The surface covered by this binder comprised a largely hydrophobic helix near the target's N-terminus and a sheet of short strands joined by glycine-rich loops. The target was a DUF3060 domain-containing protein from Mycobacterium yunnanensis, possibly just one domain of it, and the binder was a 69-residue, three-helix miniprotein.

Target sequence: MHVRSWRLLVAAMGATVLAGCSDSGAPTVTAGSSGVQVEIANTINYGSVGTTTEIDCADGKSLTVGGSNNTLQVKGRCTNVNVGGADNKLTFAEITDALNVVGLNNTVSYSAGQPRVEDTGAGNSIRRG

Starting binder: SKEEMEEFLKKLFKEVRKRVKTKKEAEEAGAEIQLELVLALGKNSKEIIQMFQKFHPKLLIEYQEKENQ

Co-folded model of the target and the binder:
């Protein structure tokens, strides 16, 4: 068994913790070239790796970046932003409520908004403008 | 519970360490695992994804340091 079968591993190891999940409220899944984007409960979960793309928070969606080596132009009004992963370069038009960066070597900038900013990671760079 | 989720993630990353040899492989594994957690739990995935994002960068640091040696 090779490492590419993570779906089976997660299911096998997580049966007790993950049990009881229903198929109701199905997420919006966008499969990409090296990863995925999944939107659930007005939150975009971006898990791609090595991409250059544009993400749209539209009118108040939240964004969670768990992938790495991405260069993302984020438009729209983002409410809560959480940045994990490594070596991402993120440019936001607007962040309104919170920006939390917990990953490694991420570069984050935003042009508008006055979010609460917290950096608990390592090597991250966060600026306005 | 939060403790059960943390134990699950620790075991999961232990298995990842056994199977992954490079930082690039660790990044790809992390992205796939995050997707599987979101798909399996839907609306209930928020807490475990937040915990996942605390463990994954630590793993990436380990592999980055191995590549620098």
């Amino acid at each position: 068994m090779h490492v590419r079968s993570w779906r089976l591993l997660v299911a096998a190891m997580g049966a007790t913790v993950l049990a009881g999940c229903s198929d109701s409220g199905a997420p919006t899944v966008t499969a990409g070239s090296s990863g995925v984007q999944v939107e659930i409960a007005n939150t975009i979960n971006y898990g791609s790796v090595g991409t250059t793309t544009e993400i749209d928070c539209a009118d108040g969606k939240s964004l969670t970046v768990g992938g790495s080596n991405n260069t993302l132009q984020v438009k729209g009004r983002c409410t809560n932003v959480n940045v994990g992963g490594a070596d991402n370069k993120l440019t936001f038009a607007e962040i309104t409520d919170a920006l939390n960066v917990v990953g490694l070597n991420n570069t984050v900038s935003y042009s508008a908004g006055q979010p609460r900013v917290e950096d608990t990671g390592a090597g991250n760079s966060i600026r306005r403008g | 519970s939060k403790e059960e989720m943390e134990e699950f993630l620790k075991k999961l990353f232990k298995e990842v360490r056994k199977r992954v040899k490079t930082k690039k492989e660790a990044e790809e594994a992390g992205a796939e695992i995050q997707l599987e957690l979101v798909l399996a739990l839907g609306k209930n995935s928020k807490e475990i994804i937040q915990m996942f994002q605390k463990f994954h960068p630590k793993l990436l640091i380990e592999y980055q340091e191995k590549e620098n040696q």

All structures and binding effects here were computed, not measured. Each candidate was compared with the parent sequence, meaning the best design so far, and its substitutions were kept only if it came out ahead. Substituted residues always belong to the binder.

## Candidate 1

The first candidate had isoleucine in place of Arg19 (helix 1) and serine in place of His56 (helix 3). The starting design had no reliable placement on the target, so neither had known partners. Predicted binding was lower. The variant was equally unsettled, leaving no contacts to explain the drop.

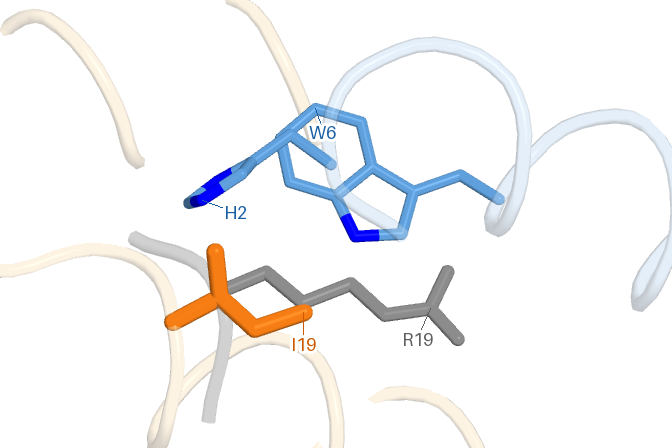
Isoleucine in place of Arg19 near target His2 and Trp6, with the old side chain gray, the new one orange and target residues blue. Here and below, any dashes link polar atoms that lie close in one sampled model; a bond that most other predictions lack is treated as absent in the text.

## Candidate 2

Helix 2 received tyrosine in place of Leu35 and aspartate in place of Glu36, again with no established partners. The pair produced a loss in predicted binding. Aspartate favors helices less than glutamate does, but without a dependable complex that explanation was only a guess.

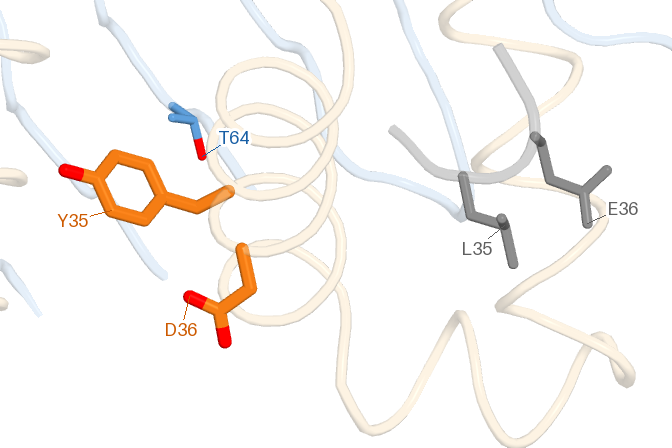
Tyrosine in place of Leu35 and aspartate in place of Glu36, with target Thr64.

## Candidate 3

Still working from the unplaced starting design, this candidate put histidine in place of Glu27 and phenylalanine in place of Gln34, both in helix 2. It was predicted to bind better and became the parent sequence.

A defined complex emerged. His27 lay against target Val49 and Ser68, hydrogen bonding to the serine, while Phe34 covered target Asn45, Tyr46, Gly47, Thr64 and Gly66. Glycines leave backbone exposed, which plausibly suited a flat aromatic ring, although neither substitution was tested alone.

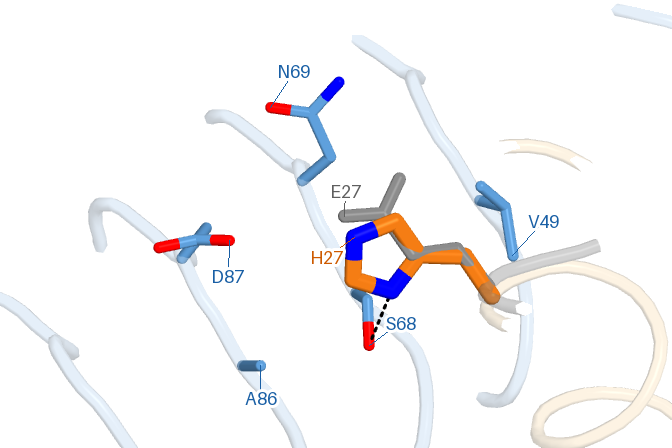
Histidine in place of Glu27, with target Val49, Ser68 and Asn69.

## Candidate 4

Next came isoleucine in place of both Glu28, which grazed target Val3, Trp6 and Val49, and Leu35, which rested on target Val36 and Val38. Predicted affinity went sharply down, and the binder lost its defined placement. Two β-branched side chains may have fitted helix 2 poorly.

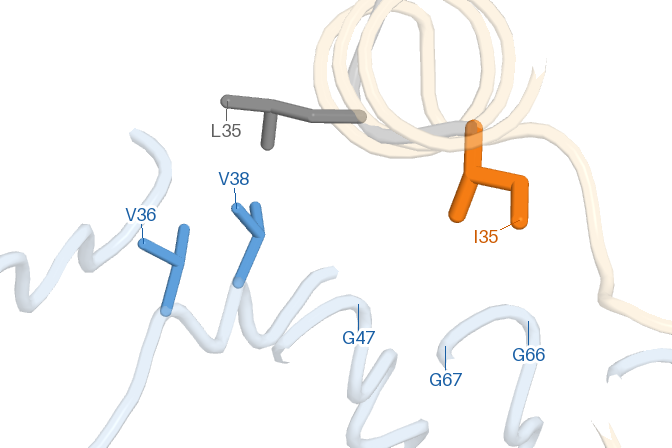
Isoleucine in place of Leu35, overlaid on the parent's pose, with target Val36 and Val38.

## Candidate 5

Helix 3 took glutamine in place of Tyr63 and asparagine in place of Glu67, neither of which consistently reached the target. The result was essentially unaltered predicted binding, so the parent stayed. The new residues also made no lasting contact, suggesting both sites lay outside the interface.

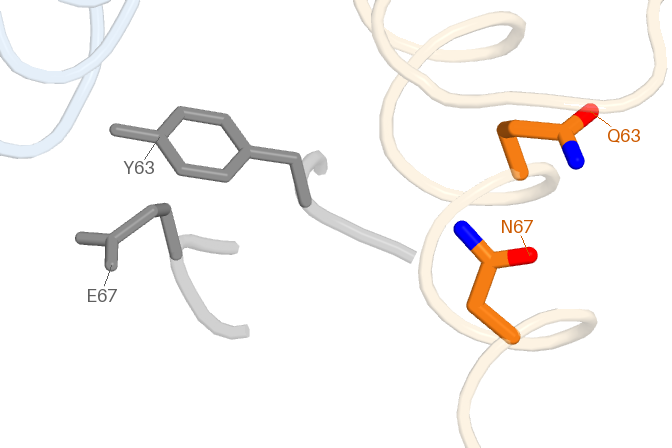
Glutamine in place of Tyr63 and asparagine in place of Glu67, with no target residue close enough to draw.

## Candidate 6

Helix 1 carried tyrosine in place of Glu15, which brushed target Leu9, and leucine in place of Val16, which sat against target Trp6. For this pair, modelled binding was far lower. No trustworthy complex remained to show why, or which substitution was responsible.

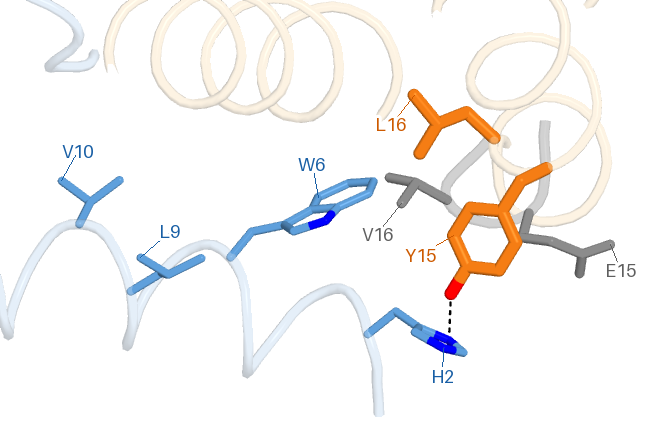
Tyrosine in place of Glu15 and leucine in place of Val16, with target Trp6 and Leu9.

## Candidate 7

This one combined methionine in place of Glu28, a light contact for target Val3, Trp6 and Val49, with lysine in place of the noncontacting Glu67. Together they caused a large predicted loss, and the placement became uncertain. Position 67 had tolerated asparagine, which cast some suspicion on the methionine, but removing two negative charges and adding a positive one might also have mattered.

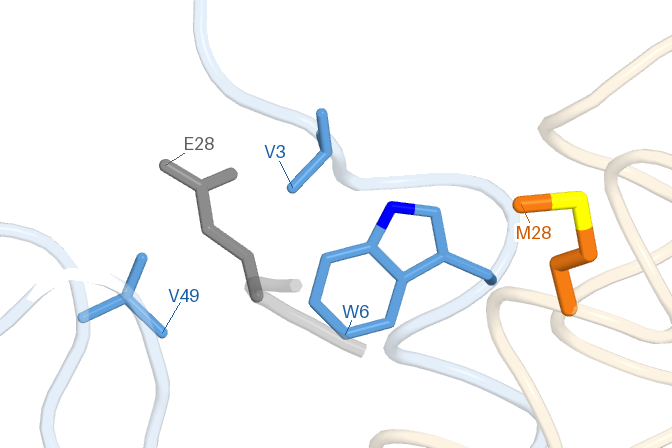
Methionine in place of Glu28, overlaid on the parent's pose, with target Val3, Trp6 and Val49.

## Candidate 8

The substitutions were phenylalanine in place of His27, which touched target Val49 and hydrogen bonded to Ser68, and isoleucine in place of Glu36, which touched target Val10. The variant was expected to bind much worse and had no settled pose. Phenylalanine cannot make that side-chain hydrogen bond, one possible cause alongside the isoleucine.

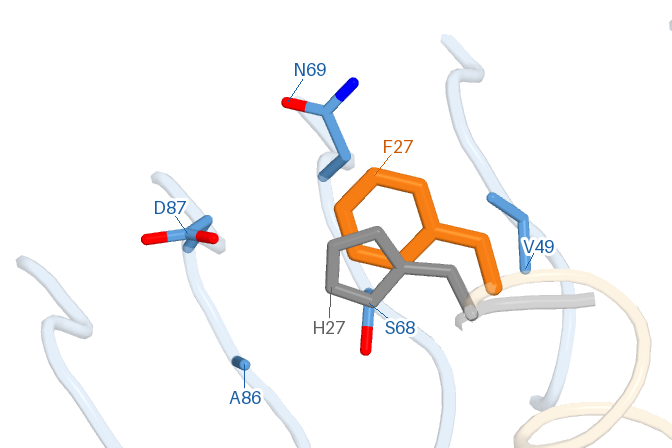
Phenylalanine in place of His27, overlaid on the parent's pose, with target Val49, Ser68 and Asn69.

## Candidate 9

Here the binder had phenylalanine in place of Val16, beside target Trp6, and leucine in place of Pro57, a helix 3 residue against target Leu104. Predicted affinity went sharply up, making this the new parent.

Phe16 kept the same partner, while Leu57 reached target Gly103, Leu104 and Gly121. The binder shifted: Lys23 formed a salt bridge with target Asp87, and His27 moved its hydrogen bond from target Ser68 to Asn69. Replacing proline may have both regularized the helix and filled a nonpolar patch, though the phenylalanine could have contributed.

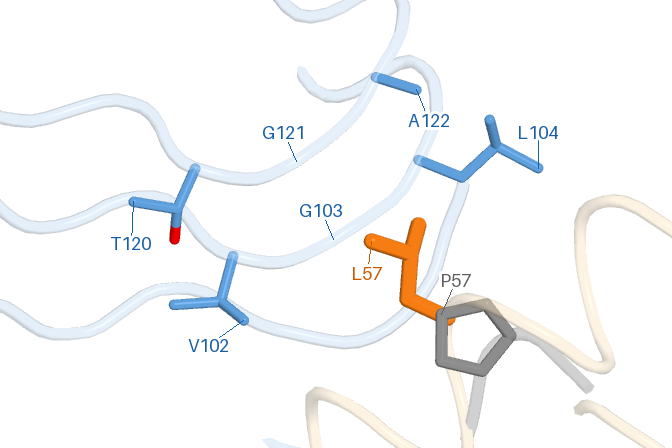
Leucine in place of Pro57, with target Gly103, Leu104 and Gly121.

## Candidate 10

This candidate had alanine in place of Gly30, which just reached target Gly66, and lysine in place of Leu60, which lay on target Gly85, Ala86 and Leu104. What followed was much weaker predicted binding, with no reliable pose. A charge on that nonpolar patch could have been costly, as could an extra methyl group near the target backbone.

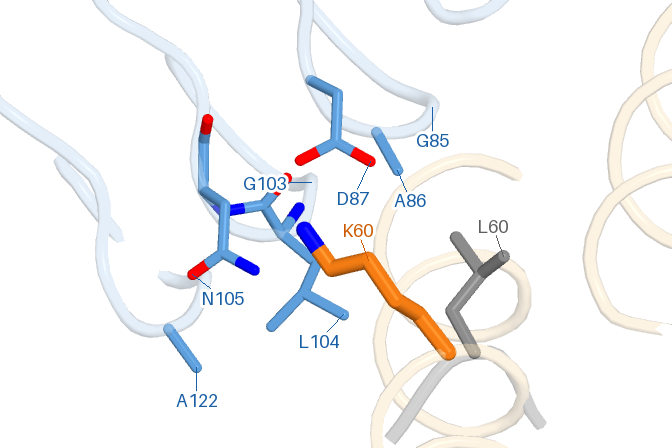
Lysine in place of Leu60, overlaid on the parent's pose, with target Gly85, Ala86 and Leu104.

## Candidate 11

Methionine went in place of Glu36, which contacted target Arg7 and Val10, and glutamate in place of Gln53, which hydrogen bonded to the backbone of target Val65. Computed binding was much lower.

Met36 met target Val10, Gly14 and Leu18. Glu53 bonded to the target's Gly85 backbone instead, and the Lys23 salt bridge disappeared. Glutamine can donate a hydrogen bond where charged glutamate cannot, so this swap may have pulled the interface out of register.

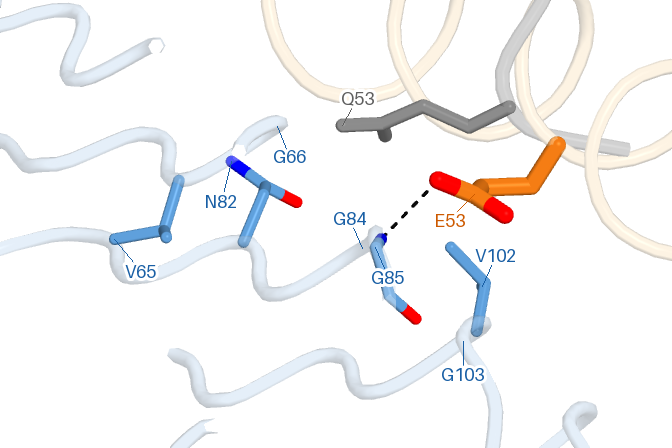
Glutamate in place of Gln53, with target Val65, Gly84, Gly85 and Val102.

## Candidate 12

This variant paired tyrosine in place of Lys43, a loop residue touching target Asp23, with arginine in place of Leu60, the partner of target Gly85, Ala86 and Leu104. It brought a large loss in predicted binding and no dependable placement. Both positive residues tried at position 60 had now fared badly, suggesting a need for nonpolar packing, although each came with another substitution.

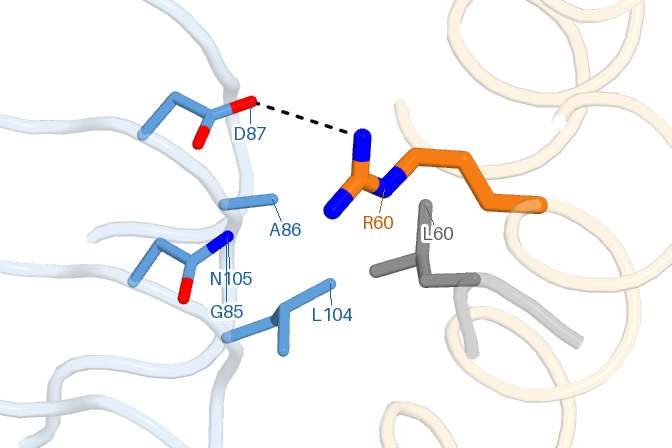
Arginine in place of Leu60, with target Gly85, Ala86 and Leu104.

## Candidate 13

Tyrosine in place of Lys11 and valine in place of Ile33 altered residues touching target Met13 and Trp6, respectively. The variant was predicted to bind about as well and was not kept. Tyr11 contacted target Leu9 instead, and Val33 still met Trp6, so a slightly smaller hydrophobic side chain apparently sufficed there.

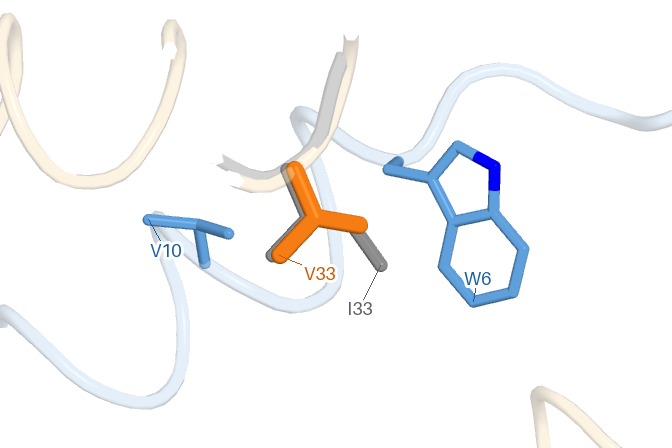
Valine in place of Ile33, with target Trp6 and Val10.

## Candidate 14

This candidate restored valine in place of Phe16, against target Trp6, and put glutamate in place of Lys43, against target Asp23. Predicted affinity rose, and both were carried forward.

Val16 retained Trp6, Glu43 touched target Ala41, and Ile33 gained target Val10. The contacts did not clearly explain the gain, particularly as lysine had seemed a natural partner for aspartate. Phe16 proved dispensable, however, pointing to Leu57 as the likelier source of the gain in candidate 9.

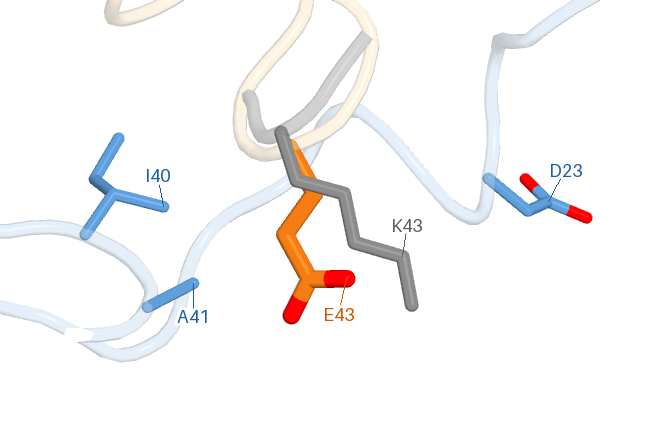
Glutamate in place of Lys43, with target Asp23, Ile40 and Ala41.

## Candidate 15

Threonine in place of Ile33 changed a contact with target Trp6 and Val10, while asparagine in place of Leu57 changed one with target Gly103, Leu104 and Gly121. The pair gave far weaker predicted binding.

Thr33 only skimmed its partners. Asn57 kept Leu104 and hydrogen bonded to the target's Val102 backbone, but lost both glycines. That bond apparently could not repay the hydrophobic packing lost at two sites.

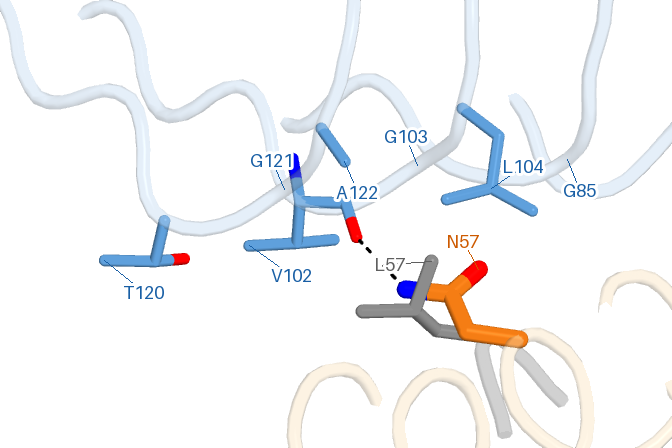
Asparagine in place of Leu57, with target Val102, Gly103, Leu104 and Gly121.

## Candidate 16

The same two residues, with the same partners, were changed again: arginine in place of Ile33 and alanine in place of Leu57. Modelled binding was far lower.

Arg33 made no stable contact, Ala57 reached only Leu104, and the binder shifted, pulling Phe8 and Leu12 off target Met13, Gly14 and Leu9. Arginine was probably too polar for its site, alanine too short, or both.

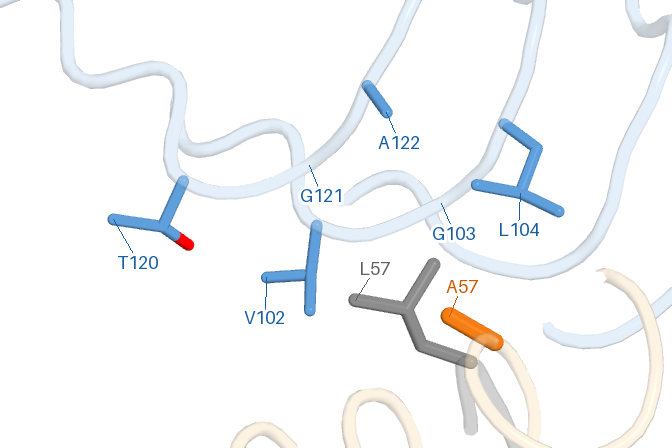
Alanine in place of Leu57, with target Gly103, Leu104 and Gly121.

## Candidate 17

This one had leucine in place of Arg19, which lay against target Trp6, and methionine in place of Ile49, a helix 3 residue grazing target Thr64. They produced a large predicted loss.

Leu19 touched target Ser5 and Trp6, Met49 had no lasting partner, and Val16 lost Trp6. Arginine can stack on an indole ring while keeping its charge solvated, which may have positioned helix 1 better than leucine did.

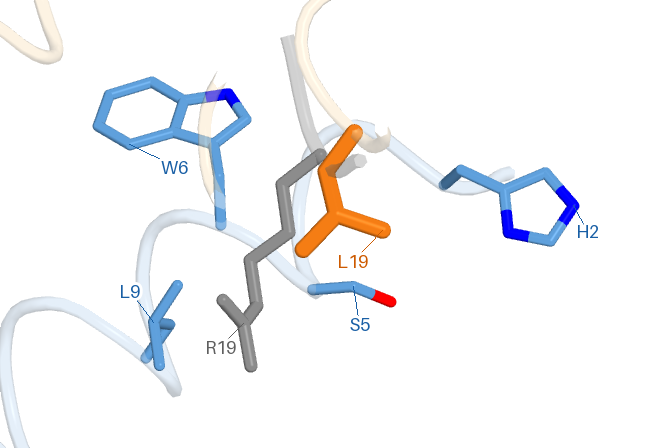
Leucine in place of Arg19, with target Ser5 and Trp6.

## Candidate 18

Glutamate returned in place of His27, which touched target Ser68 and Ala86 and hydrogen bonded to Asn69. With it came leucine in place of Glu28, which brushed target Val49. This variant was predicted to bind better and became the parent.

Glu27 preserved the Asn69 bond despite sitting near the like charge of target Asp87, and Leu28 settled against Val49. That packing plausibly helped, but isoleucine and methionine had appeared here in poor candidates, so side-chain shape, the accompanying substitutions or the shifted pose presumably mattered too.

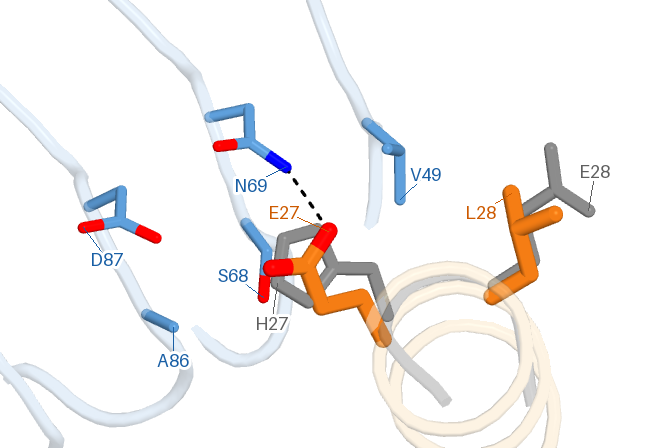
Glutamate in place of His27 and leucine in place of Glu28, with target Val49, Ser68, Asn69 and Asp87.

## Candidate 19

Helix 2 received tyrosine in place of Ala29, which sat against target Trp6, and glutamate in place of Leu37, which lightly touched target Val10 and Leu18. Predicted affinity fell steeply.

Tyr29 found no steady partner, Glu37 merely grazed Trp6, and the binder moved, again breaking contacts from Phe8 and Leu12. Extra bulk beside the tryptophan or a charge facing the hydrophobic helix could each have displaced it.

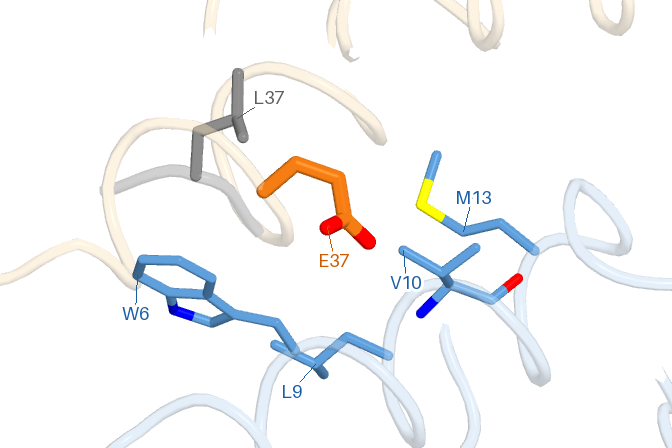
Glutamate in place of Leu37, with target Trp6, Leu9, Val10 and Met13.

## What the predictions favored

The best design was candidate 18, with a confidently modelled interface and far better predicted binding than the start. It retained Leu28, Phe34, Glu43 and Leu57.

Final binder: SKEEMEEFLKKLFKEVRKRVKTKKEAELAGAEIFLELVLALGENSKEIIQMFQKFHLKLLIEYQEKENQ

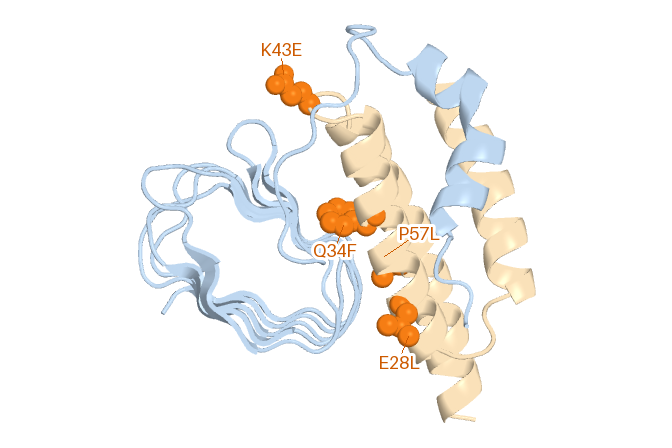
The whole final complex, with the target pale blue, the binder pale orange and side chains that differ from the start as orange spheres.

Along the target's helix, the predictions favored mostly nonpolar packing: binder Phe8 and Leu12 over the stretch from Leu9 to Val17, and Val16, Arg19, a small Ala29 and Ile33 around Trp6. Across the target's strands and loops, they favored aromatic Phe34 over Tyr46 and the nearby glycines, Leu28 on Val49, and Leu57 and Leu60 around Leu104.

Polar contacts completed the modelled interface: binder Gln53 with the target's Val65 backbone and Asn82, a hydrogen-bonding residue at 27 with Asn69, Lys23 with Asp87, and Gln64 with Asn105.

Since substitutions came in pairs, the warnings remained inferences. The predictions argued against polar residues at binder positions 33 and 57, alanine or proline at 57, positive charge at 60, negative charge at 37 or 53, and added bulk at 29 or 30.